# A nanobody against the helix and strand edge of pantetheine-phosphate adenylyltransferase

The starting design was a 113-residue nanobody, modelled against a helix and a neighbouring strand of pantetheine-phosphate adenylyltransferase from Bacillaceae. Every structure and binding outcome described here came from computation, not from experiment.

Target sequence: MKAIYPGSFDPITNGHIDIINRASEFFNEILVAGLVNSKKQYLFSTEERRQLIEQSFKDNKKVKVDTFEGLLVDYMKEHNYRAIIKGLRTVTD

Starting design: QVQLQESGGGLVQPGGSLRLSCAASGTILSLFNMGWYRQAPGKERELVASILSEDNFVYAESVEGRFTISRDNVKNTLYLQMNSLKPEDTAMYYCRDADTKSWGQGTQVTVSS

Structure prediction before any mutation:
């Protein structure tokens, strides 16, 4: 089963990395999905956010990185992700 | 060794609610590596929800927004609150401890008019 972890990751933090590592116990693949919202200002560009995530997981083949704009549910259907990692305090943009 | 016992299943109409309980006994190592799975007839067992930390959870997309996983550390019990139940939620529901790779015997949930 593959899981998606949506968020701004602006930038990715050690807290995010800890959650992704814990989720690796349950899944074969985890997509760290950077949300792109044209109405939101980010500290880092989309490419900078992608690069920081990729660097954090360069030695972990379970972790994939992508960015997308639009509805999460549509993205998940298109790419066959059926599980969502969610935080109570970390609201995805 | 950990023993897991599910309860709270039953027959319910579409739109109804159930709360499943999983009582854990024996050596309890961690409540962060437990989750709920389900298996419908003729299908593979699938993850429904799990707890990663105090504040982080996993949900199957098909149940997200309708089901809530929780726990009671005093009672050593894992819960699954199931709201807005649909016929496709009909399955045997199992509690799992990932650390010991233990399964409960399951509790049946049937959603039918």
């Amino acid at each position: 089963m593959k899981a998606i972890y949506p968020g701004s990751f602006d930038p990715i933090t050690n807290g995010h990395i800890d959650i992704i590592n814990r989720a690796s116990e349950f899944f074969n693949e985890i997509l760290v999905a950077g949300l792109v919202n044209s109405k939101k200002q980010y500290l880092f560009s989309t490419e900078e956010r992608r690069q920081l995530i990729e660097q954090s997981f360069k030695d972990n083949k379970k972790v994939k990185v992508d960015t997308f704009e639009g509805l999460l549910v549509d993205y998940m259907k298109e790419h066959n992700y059926r599980a969502i990692i969610k935080g109570l305090r970390t609201v995805t943009d | 060794q950990v023993q897991l016992q599910e309860s709270g299943g039953g027959l319910v109409q579409p739109g109804g609610s159930l709360r499943l309980s999983c009582a854990a006994s024996g050596t309890i190592l961690s409540l962060f590596n437990m989750g709920w799975y389900r298996q419908a007839p003729g299908k593979e067992r699938e993850l429904v929800a799990s707890i990663l930390s105090e504040d982080n959870f996993v949900y199957a997309e098909s149940v997200e927004g309708r089901f809530t996983i929780s726990r009671d550390n005093v009672k050593n019990t894992l819960y699954l609150q199931m709201n807005s139940l649909k016929p496709e939620d009909t399955a045997m529901y199992y509690c799992r401890d990932a650390d010991t790779k233990s399964w409960g015997q399951g509790t049946q949930v049937t959603v039918s008019s």

Numbering runs sequentially along each chain rather than by an antibody scheme. Target residues are always identified as such; all others belong to the nanobody.

The CDR2 region lay along the target strand and its flanking loops, with Asp55, Phe57, Tyr59 and framework Glu61 forming backbone hydrogen bonds to target Leu88, Lys86, Ile84 and Arg82, respectively. Glu64 added a salt bridge to target Lys86. On the helix, Asn56 met target Ile19, while Ser50, Leu52 and Ala98 gathered around target Phe26. Nearby, Leu47 and Val58 rested against target Phe27.

## CDR2 along the target strand

The first trial combined Phe32→Gly + Asn56→Tyr + Phe57→Leu + Tyr59→Trp. Phe32 had grazed target Arg22, Asn56 had touched target Ile19, and the other two had paired with the strand. The combination was computed to be unfavorable. The nanobody could not be placed reliably, so no single mutation could be blamed.

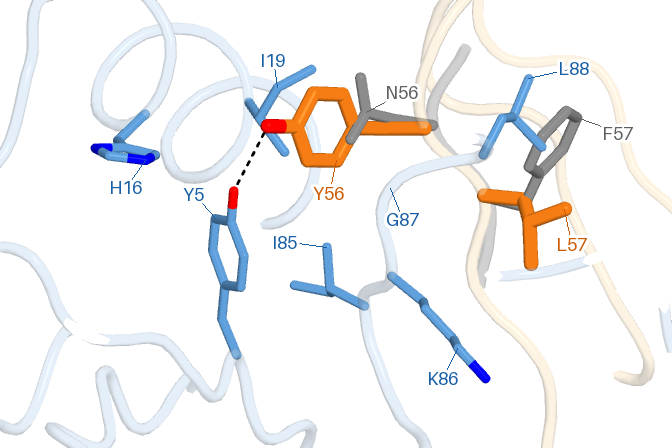
Asn56→Tyr and Phe57→Leu near target Ile19, Lys86 and Leu88, with old side chains in gray, new ones in orange and target residues in blue. Throughout, dashed lines are the polar contacts of just the one model drawn; a bond that most other predictions lack is treated as absent in the text.

Trial 2 introduced Ser50→Val + Asn56→Asp, at residues touching target Phe26 and Ile19, respectively. The pair gave a predicted gain and became the working design. Both contacts persisted, while Leu52 gained packing against target Arg22 and Val58 against target Ile85. Valine may have suited the aromatic ring, or aspartate the basic residues nearby, but their contributions were not separated.

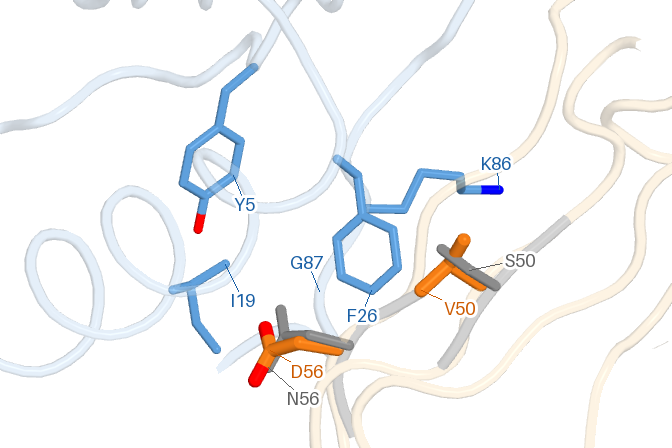
Asn56→Asp and Ser50→Val with target Ile19, Phe26 and Lys86.

Tyr59→Asp, in trial 3, replaced a residue that bonded to the backbone of target Ile84 and leaned on target Lys86. This variant was superior by the score and was carried forward. Asp59 kept the backbone bond and formed a salt bridge with the lysine, although Glu61 lost contact with target Met76. A carboxylate probably complemented the positive charge better than the aromatic ring had.

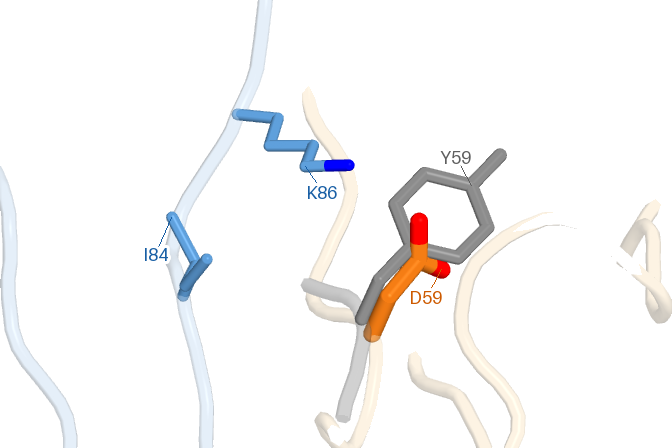
Tyr59→Asp beside target Ile84 and Lys86.

Trial 4 made Ser53→Thr + Phe57→Trp. Ser53 had only brushed target Ile19 and Arg22, and Phe57 had held target Lys86 through its backbone. A large predicted loss followed. No dependable arrangement of the complex emerged to show why these larger side chains fared poorly together.

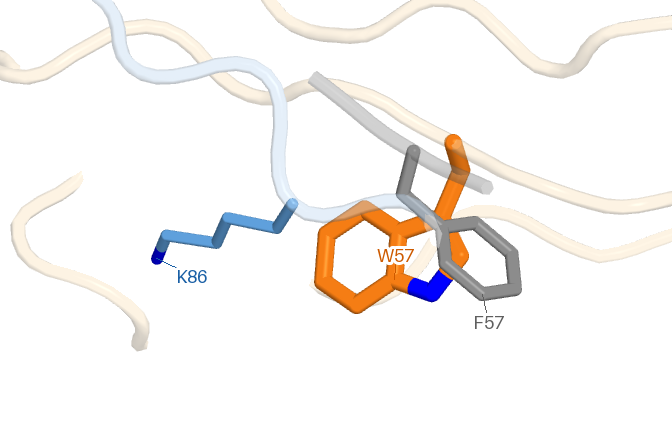
Phe57→Trp beside target Lys86.

In trial 5, Phe57→Leu + Asp59→His + Arg96→Tyr + Ala98→Thr altered two strand-pairing residues and two in CDR3, where Arg96 had skimmed target Glu25 and Phe26 and Ala98 had touched the latter. The result was far inferior by the score. Both backbone bonds survived and Leu57 reached target Leu88, but His59 made no salt bridge. Thr98 met target Glu25 instead of the ring, and Tyr96 found no lasting partner. Losing the charge pair was a plausible contributor.

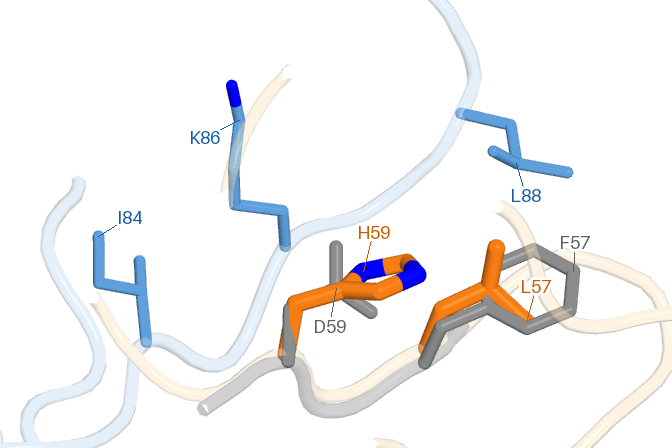
Asp59→His and Phe57→Leu along target Ile84, Lys86 and Leu88.

Trial 6 applied Phe57→Trp alone, at the backbone partner of target Lys86. The score was essentially unchanged, and the working design kept phenylalanine. Tryptophan preserved the bond and added packing against target Lys86, Gly87 and Val91, so extra contact brought no predicted benefit. Nor could this mutation by itself account for the loss in trial 4.

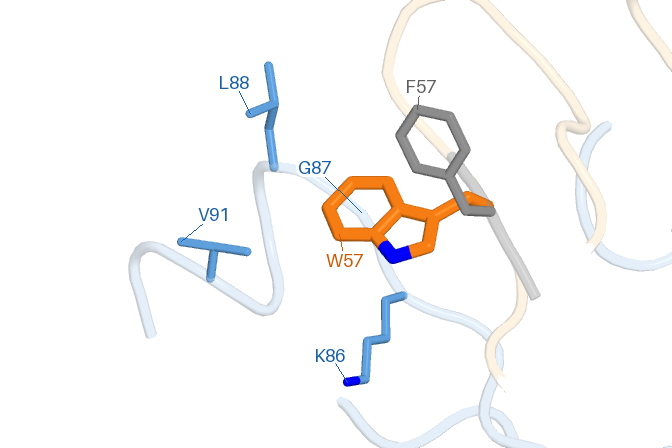
Phe57→Trp among target Lys86, Gly87, Leu88 and Val91.

## CDR1 and CDR2 against the target helix

Asn33→Gln, in trial 7, lengthened a side chain that lay against target Arg22. It was computed to be strongly unfavorable. Gln33 retained that contact and reached target Phe26, while Phe57 gained packing on target Lys86. The contacts did not explain the loss, though the longer amide may have fitted the helix less comfortably.

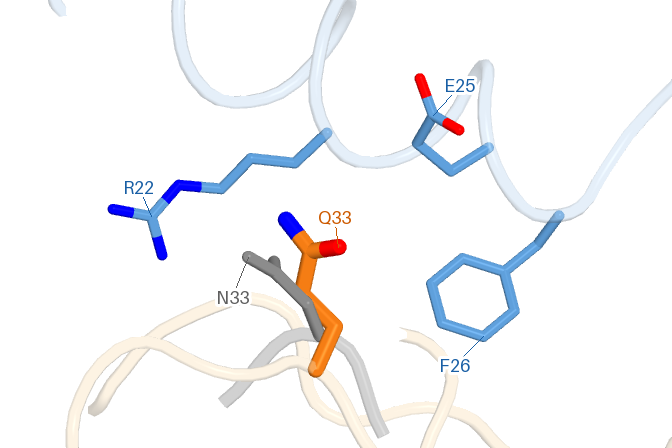
Asn33→Gln facing target Arg22, Glu25 and Phe26.

Trial 8 paired Phe32→Tyr + Val50→Ser, changing a marginal neighbour of target Arg22 and a residue resting on target Phe26. The predicted loss was large, and the binding position became uncertain. Without reliable contacts, neither the added ring hydroxyl nor the restored serine could be singled out.

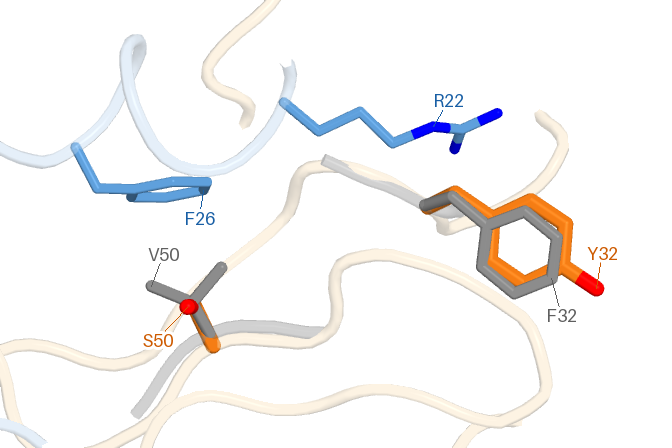
Val50→Ser and Phe32→Tyr with target Arg22 and Phe26.

Trial 9 comprised Ile28→Thr + Val50→Ser + Asp56→Asn + Asp59→Tyr. Ile28 had no stable target contact and Val50 touched target Phe26. In the working design, Asp56 by now formed a salt bridge to target Arg89, alongside that of Asp59 to target Lys86. The variant proved much inferior by the score. Thr28 stayed out of contact and Phe57 regained target Leu88, but both salt bridges disappeared, which probably accounted for much of the decline.

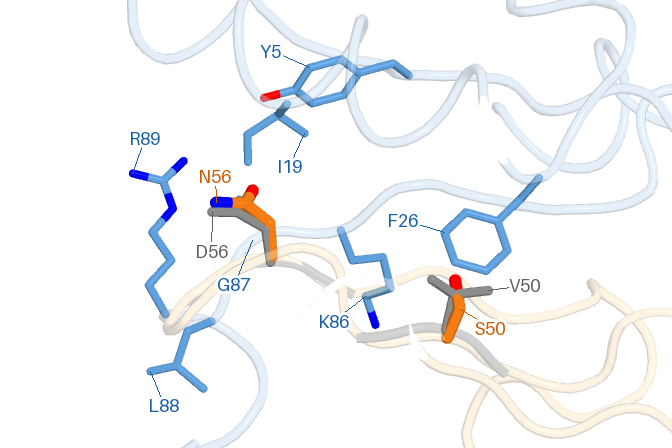
Asp56→Asn and Val50→Ser with target Ile19, Phe26 and Arg89.

Leu52→Met + Phe57→Glu followed in trial 10. Leu52 had nestled among target Ile19, Arg22, Ala23 and Phe26, with a hydrogen bond from its backbone to the arginine, and Phe57 had paired with target Lys86. The mutations were computed to be highly unfavorable, and no trustworthy complex was obtained. Flexible methionine may have filled the helix surface less well, or glutamate may have suited its partly nonpolar surroundings poorly.

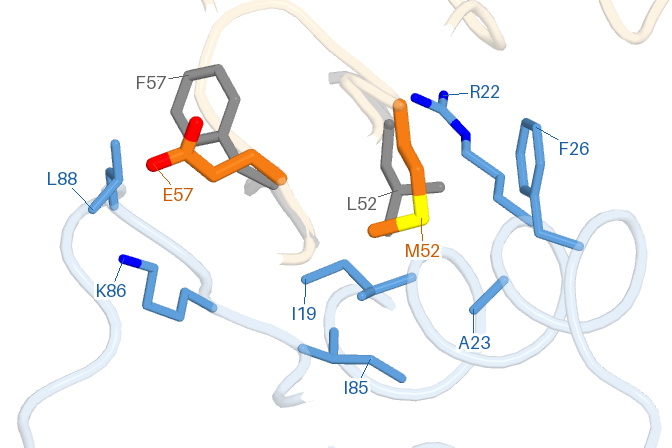
Leu52→Met and Phe57→Glu near target Ile19, Arg22, Ala23, Phe26 and Lys86.

Trial 11, Asn33→Tyr + Phe57→Tyr, changed the residues touching target Arg22 and Lys86, respectively. It produced a large predicted loss. The nanobody shifted: Tyr33 still met the arginine, but Tyr57 lost its hold on the strand, Leu52 lost its hydrogen bond and its contact with target Ile19, and Leu47 left target Phe27. New contacts, including hydrogen bonds from Tyr37 and Asp56 to the backbone of target Glu25 and Lys86, apparently did not compensate.

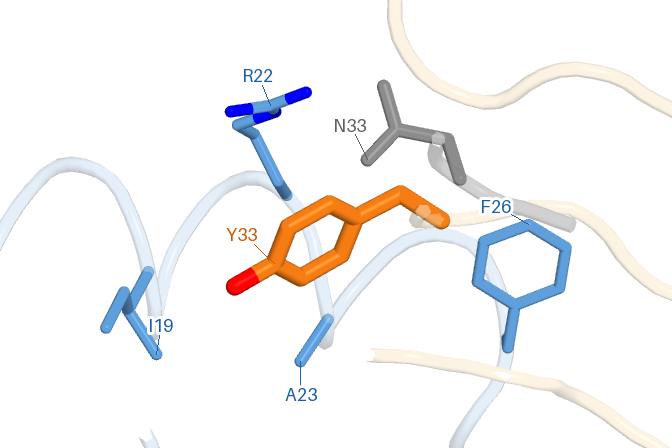
Asn33→Tyr against target Ile19, Arg22, Ala23 and Phe26.

In trial 12, Gly35→Ile + Leu52→Gly added bulk at the fringe of target Phe26 and removed the leucine side chain that spanned the helix. By the score, this design was far inferior. Its placement was unresolved, but an emptied hydrophobic contact and crowding near the ring were both plausible causes.

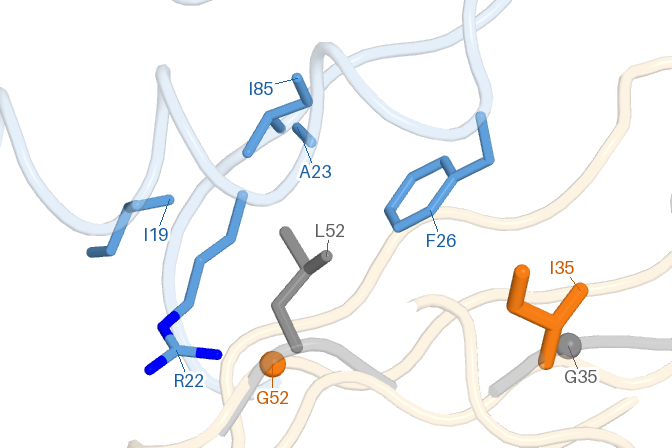
Leu52→Gly and Gly35→Ile with target Ile19, Arg22, Ala23 and Phe26.

## The CDR2 turn and the loop beyond the target strand

Trial 13 made Asn33→Thr + Asp56→Pro + Phe57→Leu + Arg96→Ile. Asn33 and, faintly, Arg96 had touched the helix, Asp56 had engaged target Ile19 and Arg89, and Phe57 had bonded to target Lys86. The set was computed to be very unfavorable and gave no convincing binding mode. Proline removed a charge and could have distorted the backbone entering the strand, although its effect was not isolated.

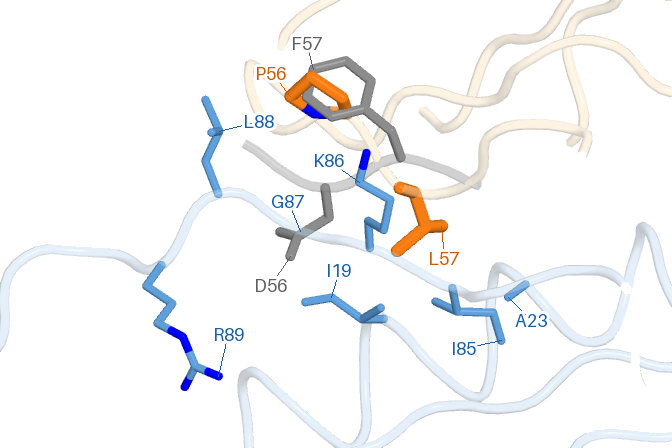
Phe57→Leu and Asp56→Pro near target Ile19, Lys86, Leu88 and Arg89.

Ser53→Glu + Asp55→Ser + Asp56→Glu + Phe57→Tyr remodelled the turn in trial 14. Ser53 had bordered the helix, while the other three had contacted target Leu88, Arg89 and Lys86, respectively. The outcome was a large predicted loss, with no well-defined complex. Since net charge was preserved, the shape and placement of the side chains probably mattered.

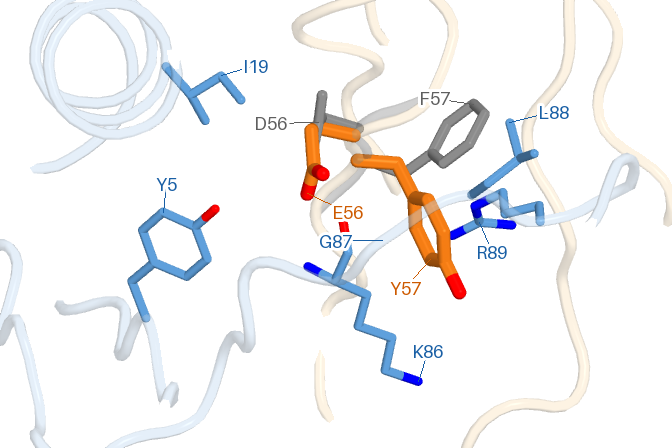
Phe57→Tyr and Asp56→Glu with target Ile19, Lys86, Leu88 and Arg89.

Trial 15 combined Ser53→Met + Phe57→Leu, at a light contact with target Ile19 and Arg22 and at the backbone link to target Lys86. It was markedly inferior by the score, and the modelled orientation was too doubtful to interpret. Leucine at position 57 had again accompanied a loss, but always together with other mutations.

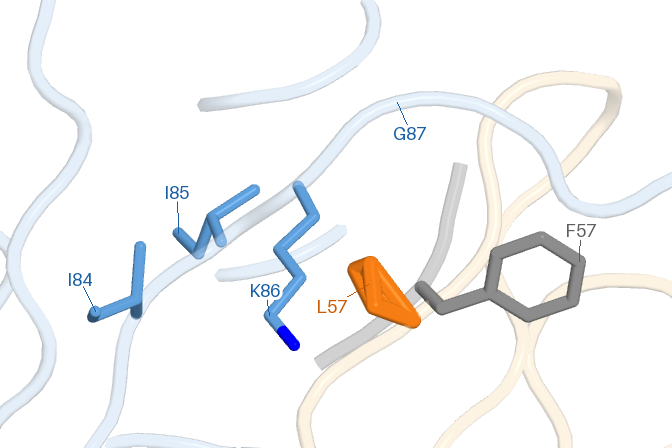
Phe57→Leu alongside target Ile84, Ile85, Lys86 and Gly87.

## Positions around target Arg22 and Phe26

Trial 16 introduced Phe32→Tyr + Val50→Ser + Asp56→Asn + Asp59→Tyr. The first two residues had adjoined target Arg22 and Phe26, and the aspartates had paired with target Arg89 and Lys86. A large predicted loss resulted. Tyr32 remained peripheral, Ser50 still touched the target ring and Tyr59 leaned on the lysine, but both salt bridges were gone. As in trial 9, the missing acidic groups offered the likeliest explanation.

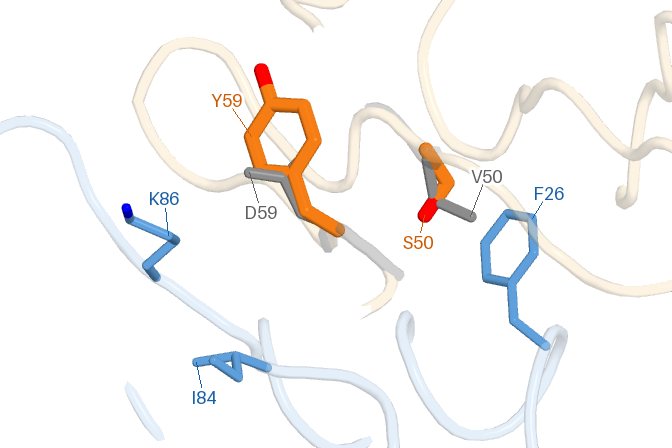
Asp59→Tyr and Val50→Ser with target Phe26, Ile84 and Lys86.

Trial 17 introduced Leu29→Asn + Val50→Ser + Ser53→Thr + Asp99→Arg. Leu29 and Asp99 had no persistent target contact, Val50 lay on target Phe26, and Ser53 just reached target Ile19 and Arg22. The combination was computed to be favorable, and all four mutations entered the working design. Thr53 packed against target Arg22 and Asn33 gained a hydrogen bond to it, while Leu52 lost contact with target Ile19. Ser50 still met target Phe26, and Asn29 and Arg99 remained unengaged.

Closer engagement of the target arginine was a reasonable explanation. However, Thr53 had also appeared in the loss of trial 4, and Ser50 in several losses, so their effects may have depended on the accompanying mutations.

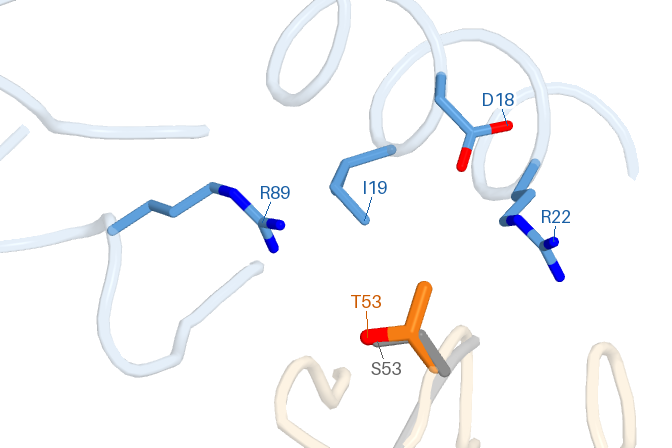
Ser53→Thr among target Asp18, Ile19, Arg22 and Arg89.

Ser50→Tyr, in trial 18, replaced the small residue touching target Phe26. The variant was far inferior by the score and could not be positioned with confidence. Because both serine and valine had been accommodated, the site probably lacked room for an aromatic ring.

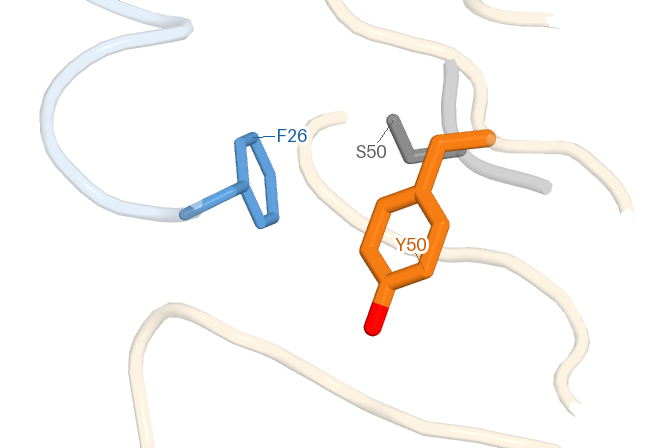
Ser50→Tyr beside target Phe26.

## The interface as a whole

The best design came from trial 17 and carried Leu29→Asn + Ser53→Thr + Asn56→Asp + Tyr59→Asp + Asp99→Arg, with position 50 back at serine. It was far superior to the starting design by the score, although confidence in its predicted interface was only moderate.

Final design: QVQLQESGGGLVQPGGSLRLSCAASGTINSLFNMGWYRQAPGKERELVASILTEDDFVDAESVEGRFTISRDNVKNTLYLQMNSLKPEDTAMYYCRDARTKSWGQGTQVTVSS

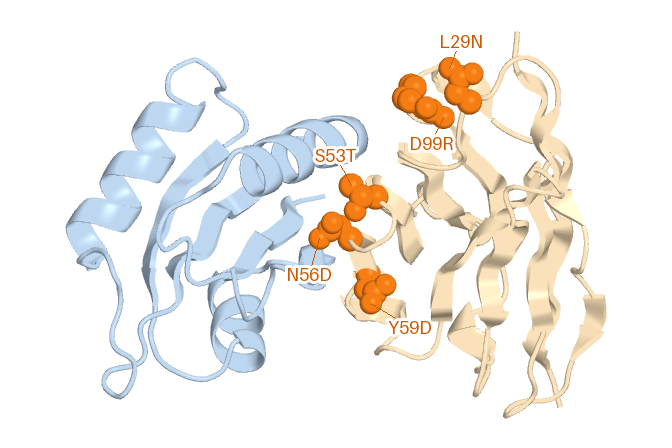
The whole final complex, with the target in pale blue, the nanobody in pale orange and side chains that differ from the start as orange spheres.

Along the strand, the predictions favored a binder that paired its backbone at positions 57, 59 and 61 with target Lys86, Ile84 and Arg82. The clearest side-chain preference was for aspartate at 59, opposite target Lys86. Aspartate at 56 accompanied every gain, but it was never tested alone, and its salt bridge to target Arg89 was not evident in the final model. Position 57 accepted phenylalanine or tryptophan, whereas leucine, tyrosine and glutamate appeared only in unfavorable combinations.

On the helix, the predictions favored leucine at 52, a small residue at 50 against target Phe26, and compact polar side chains around target Arg22, namely Asn33 and, in the final combination, Thr53. Leu47, Val58 and Ala98 completed the nonpolar contacts around target Phe26 and Phe27. The changes to avoid, on these predictions, were an aromatic ring at 50, a longer side chain at 33, and combinations that gave up Leu52 or the aspartates at 56 and 59.